Changing a nanobody's interface with a Streptosporangium fragile beta-propeller protein

A phenylalanine stands out from a loop of the target, a beta-propeller domain-containing protein from Streptosporangium fragile, with other aromatic rings and several charged residues nearby. The binder is a nanobody modelled against this surface. All structures and binding effects here are computed rather than measured, and they may be mistaken.

Target sequence: DPHAFLYWAKTGTAVLPLTTRSDTEHAGGALVLKIDDFTITKTGTIAHPEFTFKQPRNTYSGPSSIVPDIRRSIVIGDSLWTVSDFGLKVSDMNTLADQAWIPFPETP

Starting nanobody: DVQLVESGGGLVQAGGSLGLSCAASGTDLSYDAVGWYRQAPGKQREMVATSLPRRITYYADSAKGRFTISRDNAKNTVYLQMNSLKPEDTAVYYCNYQKPRMSGGTDDYWGQGTQVTVSS

The predicted pose of the binder on its target:
């Protein structure tokens, strides 16, 4: 989804959405890169909390785990805020250390 | 101190209906995954239905069309309405709550279970 891509020129930070899908998994997330004139280096990855459906195989046709897709990202101060359908995650922009998870409640 | 208390189990004739409830305390269910699992004698525990926030639901193939999971977030309670019950639905039904950790992973919480017995 191109709308989830972020380039923050002040620090050369790029955030690219990633999704891996299979019969048993949906694994969303974001790759964080540092870009300068001559190099691209990986800072790390960001993932929102996983939901799992613990069970023996083949008792239903859906996935056994879901890590939500990252829909948007934005820089606020020295923090990277990522948005999924289930909440906001705040990470240190340089180290990617977790700072907060702010879940969205069930819509009435 | 998260607690989950199931109720509503019992004996019912095949073709009948039964509603299960799971009341939670020590947490707010509205943000996280909650679901129903069941275990029949000699079998592994299996997912029956799971509710995620934003009205997203998953059902085991054996439950689709017959069972409905729902939430009442004001009462901090999750429900399983079971219709068209069959003898093979006989099992102990457990409520499950998954709370994400900031450090990664999830913590699982389980209720004590409620017995559902479907007679032919």
């Amino acid at each position: 989804d191109p709308h989830a891509f972020l380039y923050w020129a002040k620090t050369g930070t790029a955030v690219l959405p990633l999704t891996t899908r299979s019969d048993t998994e949906h694994a969303g997330g974001a790759l964080v890169l540092k870009i300068d004139d001559f190099t691209i280096t990986k800072t790390g990855t960001i993932a929102h909390p996983e939901f799992t459906f613990k069970q023996p195989r083949n008792t239903y046709s859906g996935p056994s785990s879901i890590v939500p897709d990252i829909r948007r990202s934005i820089v606020i101060g020295d923090s990277l805020w990522t948005v999924s359908d289930f909440g906001l995650k705040v990470s240190d922009m340089n180290t990617l250390a977790d700072q907060a998870w702010i879940p969205f409640p069930e819509t009435p | 101190d998260v607690q989950l208390v199931e109720s509503g189990g019992g004996l019912v004739q095949a073709g009948g209906s039964l509603g299960l409830s799971c009341a939670a305390s020590g947490t707010d269910l509205s943000y996280d995954a909650v679901g129903w699992y069941r275990q029949a004698p000699g079998k592994q525990r299996e997912m029956v239905a799971t509710s995620l926030p934003r009205r997203i639901t998953y059902y085991a193939d054996s439950a689709k069309g017959r069972f409905t999971i729902s939430r009442d977030n004001a009462k901090n309670t999750v429900y399983l309405q079971m219709n068209s019950l069959k003898p093979e639905d006989t099992a102990v039904y457990y409520c499950n709550y998954q709370k994400p950790r900031m450090s990664g992973g999830t913590d699982d919480y389980w209720g004590q279970g409620t017995q559902v017995t479907v007679s032919s």

Residues are numbered sequentially along each chain, not by an antibody scheme. Each variant is made from the best design so far and compared with it.

The first change is L52E in CDR2, where the binder's leucine rests against target Phe51 and Phe86. Predicted affinity falls sharply, and the change is dropped. No reliable bound pose emerges, probably because burying a carboxylate between aromatic rings strips it of water and offers nothing in return.

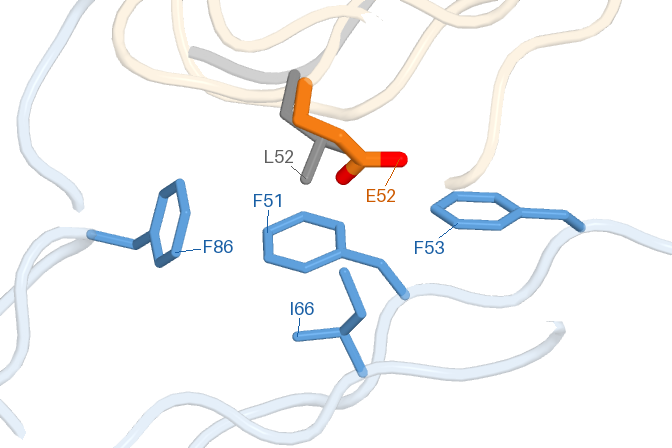
L52E is laid onto the earlier pose, with the old side chain gray, the new one orange, and target Phe51, Phe53, Ile66 and Phe86 blue. Here and below, any dashes link polar atoms that lie close in one sampled model; the text goes by what most predictions agree on, which may be fewer bonds.

L52I swaps the same leucine, beside the same rings, for its isomer. The modelled interface improves, and this becomes the best design so far. Ile52 touches both phenylalanines, while binder Pro53 gains contact with target Phe51, binder Arg54 with target Phe86, and binder Arg55 hydrogen-bonds to the backbone of target Thr107. Branching nearer the backbone may help the whole loop settle.

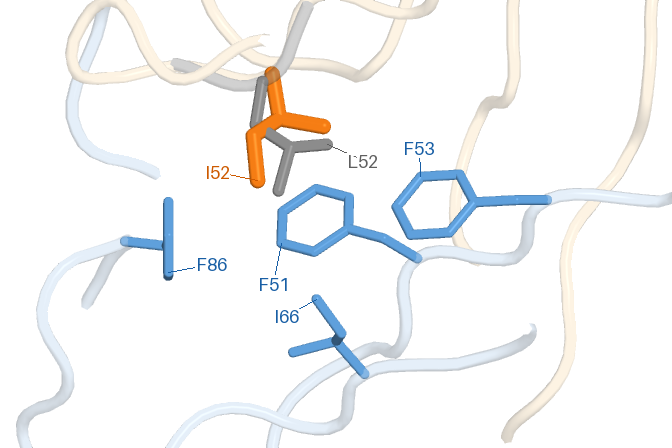
L52I is shown with target Phe51, Phe53, Ile66 and Phe86.

I52V takes one carbon from the isoleucine lying against target Phe51 and Phe86. The variant underperforms in silico. Valine still reaches both rings but presumably fills the space less completely.

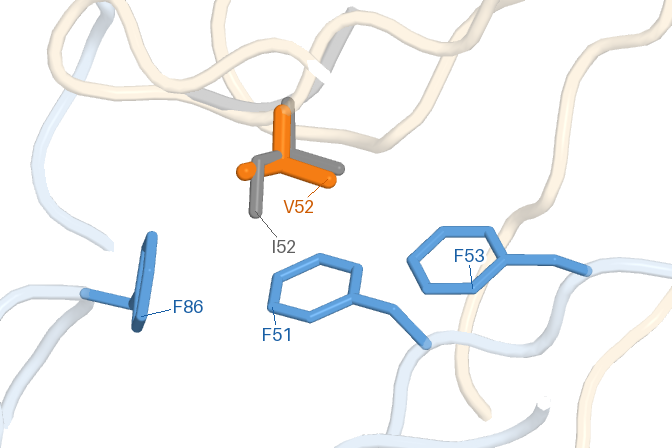
I52V is shown with target Phe51, Phe53 and Phe86.

I52S puts a small hydroxyl-bearing side chain at that same aromatic contact. The modelled interface deteriorates badly, leaving no dependable pose. Serine is probably both too short and too polar, and Ile52 stays.

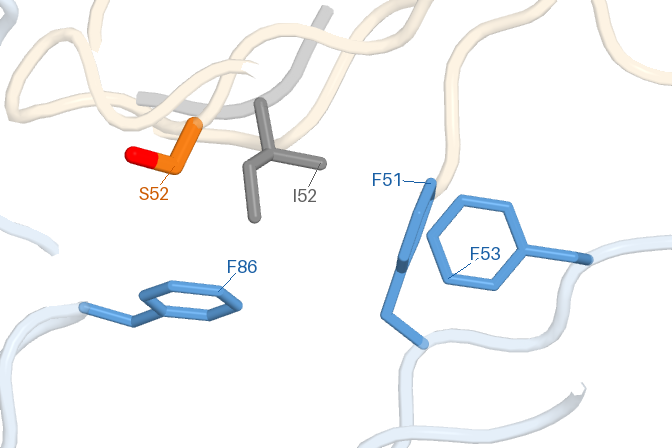
I52S appears beside target Phe51, Phe53 and Phe86.

In CDR3, M102F replaces a methionine lying along target Asp98, Gln99 and Ala100. Predicted affinity is essentially unchanged, so methionine remains. Phenylalanine meets the same residues, suggesting that there is room for a ring but no particular reward for one.

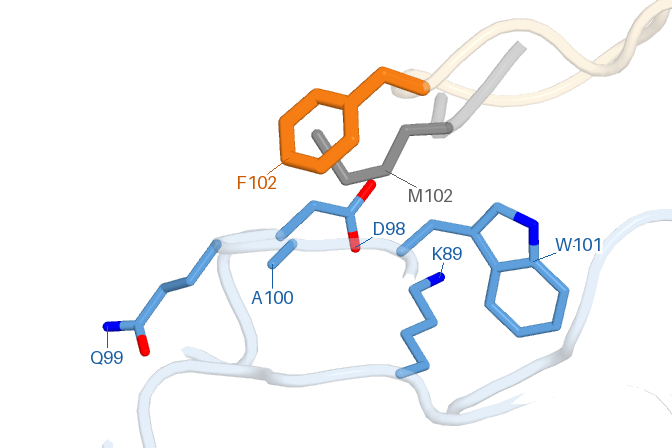
M102F is shown with target Lys89, Asp98, Gln99, Ala100 and Trp101.

The next variant combines S30K in CDR1 with I52H. Binder Ser30 shares a backbone-to-backbone hydrogen bond with target Glu106, and binder Ile52 contacts target Phe51 and Phe86. The pair underperforms by a wide margin in silico, without a credible pose. A polar histidine against the phenylalanines is a plausible cause, given the earlier results, but the lysine's part cannot be separated.

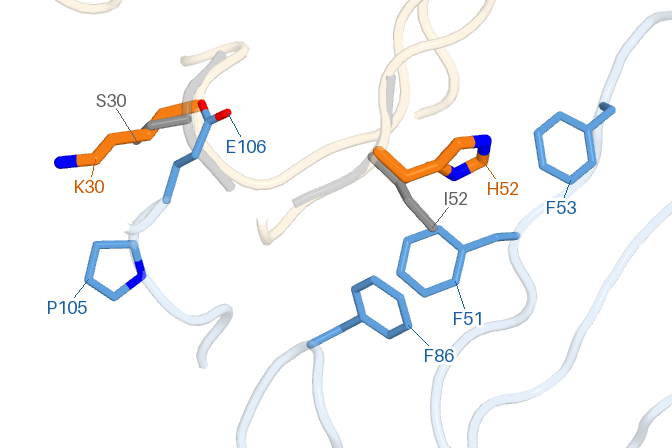
I52H and S30K are shown with target Phe51, Phe53, Phe86, Pro105 and Glu106.

Y58H alters a CDR2 tyrosine that leans on target Phe53, Pro63 and Ile66. Predicted affinity falls, and tyrosine stays. Histidine keeps target Phe53 and hydrogen-bonds to target Tyr60, but loses Pro63 and Ile66, while binder Arg55 loses its bond to target Thr107. The new hydrogen bond apparently does not repay the lost nonpolar contact.

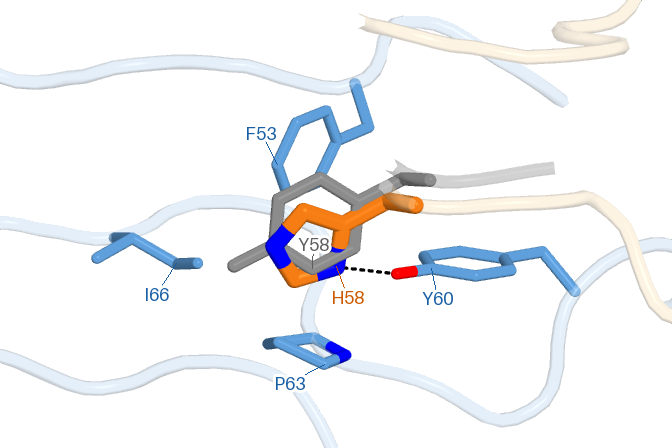
Y58H is shown among target Phe53, Tyr60, Pro63 and Ile66.

P53E replaces the CDR2 proline that sits against target Phe51 and Phe86. The result is a steep fall in predicted affinity, and the change is discarded. No pose can be trusted. Glutamate brings charge to a nonpolar patch and removes proline's restraint on the backbone, and either could matter.

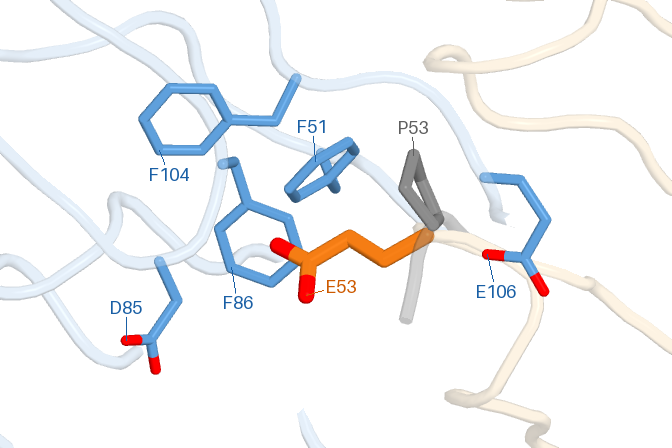
P53E is laid onto the earlier pose near target Phe51, Asp85, Phe86, Phe104 and Glu106.

Next along the loop is R54Y. This arginine touches target Phe86, hydrogen-bonds to the backbone of target Asp85, and bonds through its own backbone to target Glu106. The modelled interface deteriorates severely, so arginine is retained. With no convincing pose to inspect, one can only suppose that a rigid, bulky ring fits poorly here.

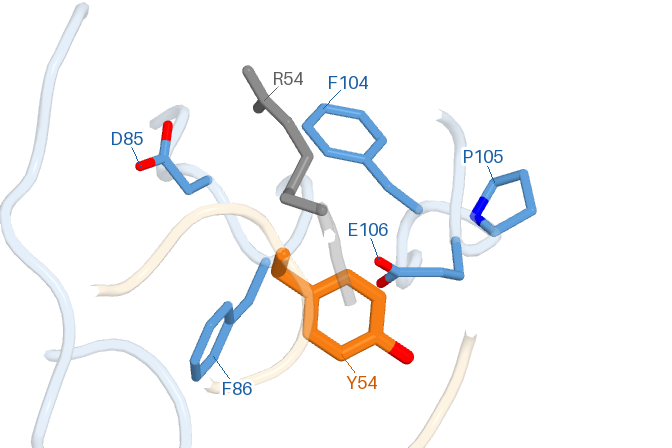
R54Y is shown with target Asp85, Phe86, Phe104, Pro105 and Glu106.

M102R and D108W come together in CDR3, where the methionine contacts target Asp98, Gln99 and Ala100 and the aspartate forms a salt bridge with target Lys54. The variant heavily underperforms in silico, and neither change is kept. It cannot be placed reliably. The missing salt bridge, the tryptophan's bulk or the new charge at binder position 102 could each be responsible.

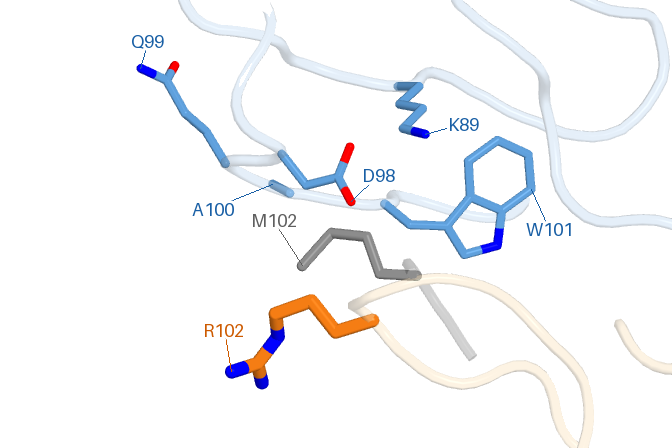
M102R is laid onto the earlier pose beside target Lys89, Asp98, Ala100 and Trp101.

Q98F replaces a CDR3 glutamine that hydrogen-bonds to both the backbone and side chain of target Thr52. Predicted affinity falls a long way, and glutamine stays. There is no trustworthy pose, plausibly because phenylalanine is bulkier and can make neither bond.

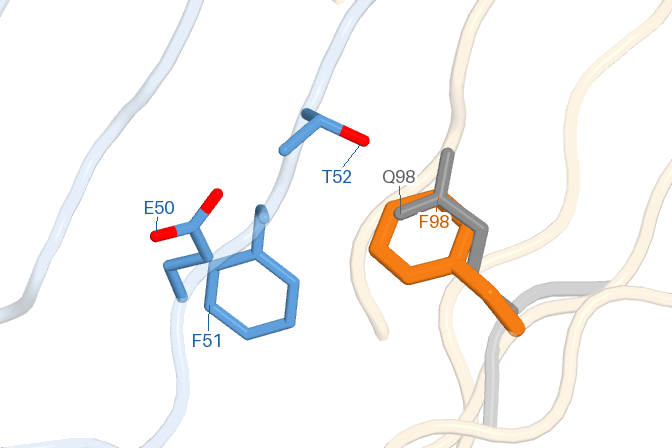
Q98F is laid onto the earlier pose beside target Glu50, Phe51 and Thr52.

R54N returns to the binder arginine that meets target Asp85, Phe86 and Glu106. The variant performs about equally in silico and is not adopted. Asparagine preserves both hydrogen bonds but gives up Phe86, and binder Glu46 loses contact with target Pro56. Set beside the tyrosine result, this suggests that hydrogen bonding and fit matter more here than positive charge.

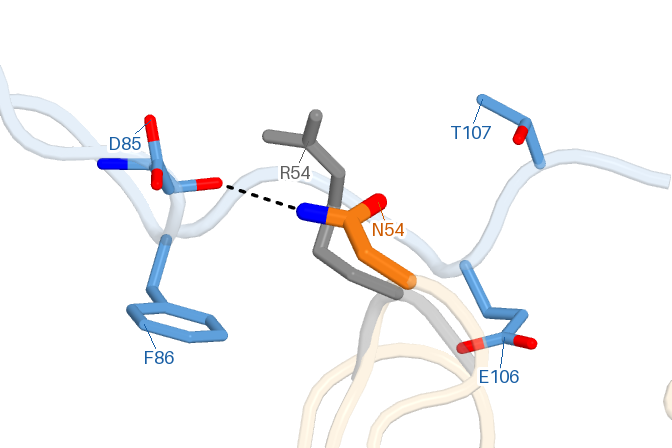
R54N is shown with target Asp85, Phe86, Glu106 and Thr107.

Y31F is paired with P53Y. The CDR1 tyrosine lies on target Pro103, Phe104 and Pro105, and the CDR2 proline on target Phe51 and Phe86. The modelled interface deteriorates greatly, with no reliable placement, and both changes are dropped. Replacing proline with a large ring seems more disruptive than removing a hydroxyl, but this variant isolates neither.

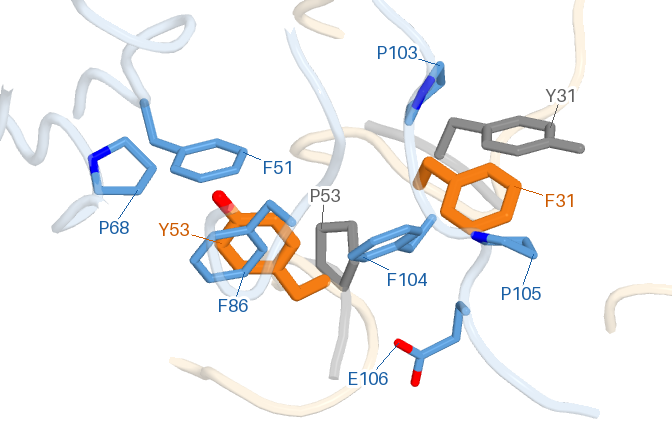
P53Y and Y31F are laid onto the earlier pose near target Phe51, Phe86, Pro103, Phe104 and Pro105.

S30Q and M102I change the serine bonded to the backbone of target Glu106 and the methionine along target Asp98, Gln99 and Ala100. Predicted affinity rises, and both enter the best design so far. Binder Gln30 touches target Pro105 and Glu106 and hydrogen-bonds to the latter's backbone. Binder Ile102 contacts target Asp98, Ala100 and Trp101, and its backbone bonds to target Lys89. Elsewhere, binder Ile52 and Gln98 gain packing against target Phe53 and Thr52 respectively, while binder Glu46 leaves target Pro56 and binder Arg55 loses its backbone bond to target Glu106. A closer fit at either changed position could explain the gain.

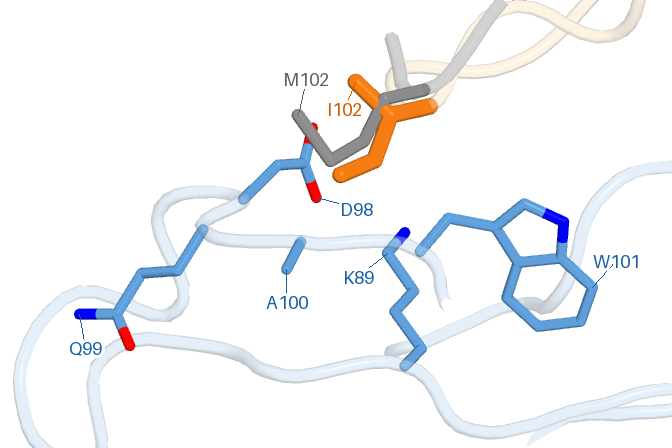
M102I is shown with target Lys89, Asp98, Gln99, Ala100 and Trp101.

Y31L with Q98N shortens two binder side chains: the tyrosine on target Pro103, Phe104 and Pro105, and the glutamine on target Thr52. This variant underperforms in silico and is set aside. Leucine reaches only Pro103, and asparagine keeps only the bond to the Thr52 backbone. Binder Gln30 and Arg55 also lose contacts, though binder Pro100 and Asp108 gain some. Reduced reach is a likely cause, at either position or both.

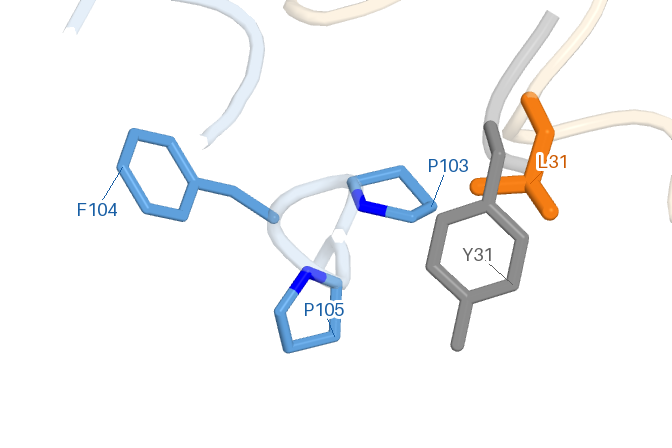
Y31L is shown with target Pro103, Phe104 and Pro105.

P100A replaces a CDR3 proline that touches target Pro49. The variant outperforms the best design so far in silico and takes its place. Alanine keeps that contact, and the backbone of binder Gly105 gains a hydrogen bond to target Glu50, perhaps because the loop is freer to adjust. Meanwhile binder Gln30 and Tyr31 both lose target Pro105, and Tyr31 also loses target Phe104, so contacts alone do not fully explain the result.

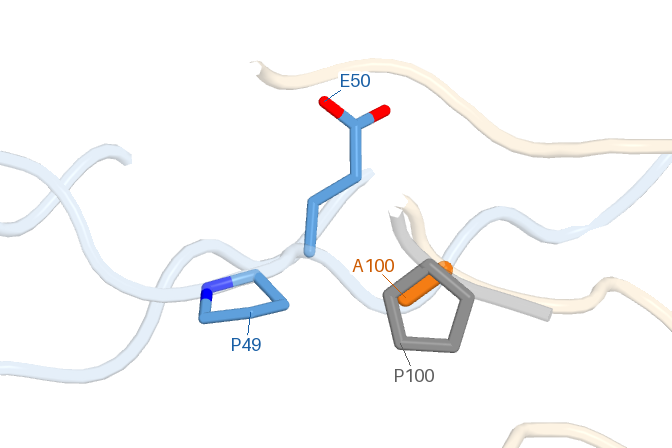
P100A is shown with target Pro49 and Glu50.

P53A comes with S103W. The CDR2 proline rests on target Phe51 and Phe86, whereas the CDR3 serine only grazes target Asp98. Predicted affinity falls drastically, no dependable pose is found, and neither change is kept. Losing the proline would fit the earlier results at that position, although the bulky tryptophan may also contribute.

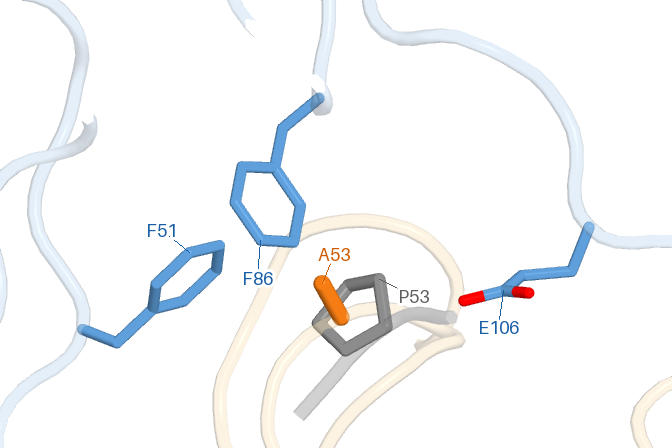
P53A is laid onto the earlier pose beside target Phe51, Phe86 and Glu106.

The best design overall carries S30Q, L52I, P100A and M102I. It far outperforms the starting nanobody in silico, and its interface is predicted with confidence.

Final sequence: DVQLVESGGGLVQAGGSLGLSCAASGTDLQYDAVGWYRQAPGKQREMVATSIPRRITYYADSAKGRFTISRDNAKNTVYLQMNSLKPEDTAVYYCNYQKARISGGTDDYWGQGTQVTVSS

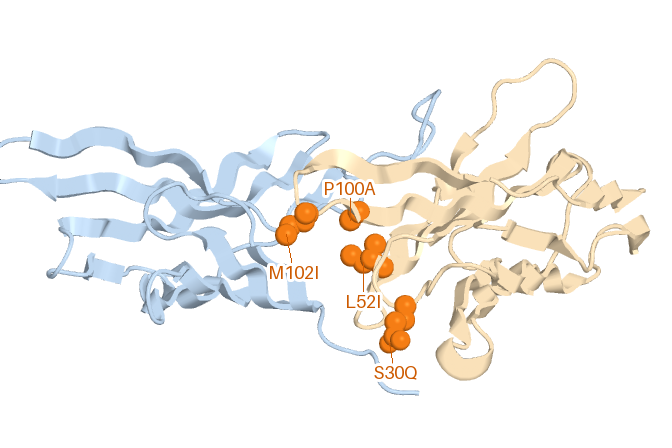
The final complex shows the target in pale blue and the binder in pale orange, with side chains that differ from the start as orange spheres.

Against this target, the predictions favor a closely fitting, nonpolar CDR2 surface over target Phe51, Phe53 and Phe86. Isoleucine does best of the residues tried at binder position 52, where smaller, polar or charged side chains are best avoided. Binder Pro53 is worth keeping, since every variant lacking it fares far worse, and binder Tyr58 is preferred to histidine near target Phe53 and Ile66. Binder position 54, beside target Asp85 and Glu106, accepts arginine or asparagine but not tyrosine.

Around that core, the predictions favor glutamine over phenylalanine at binder position 98, facing target Thr52, and alanine over proline at binder position 100. Binder position 102 accommodates several hydrophobic side chains, with isoleucine favored in combination with binder Gln30. Binder Tyr31 on target Pro103, and the salt bridge from binder Asp108 to target Lys54, are sensible to preserve, though the evidence for each comes only from paired changes.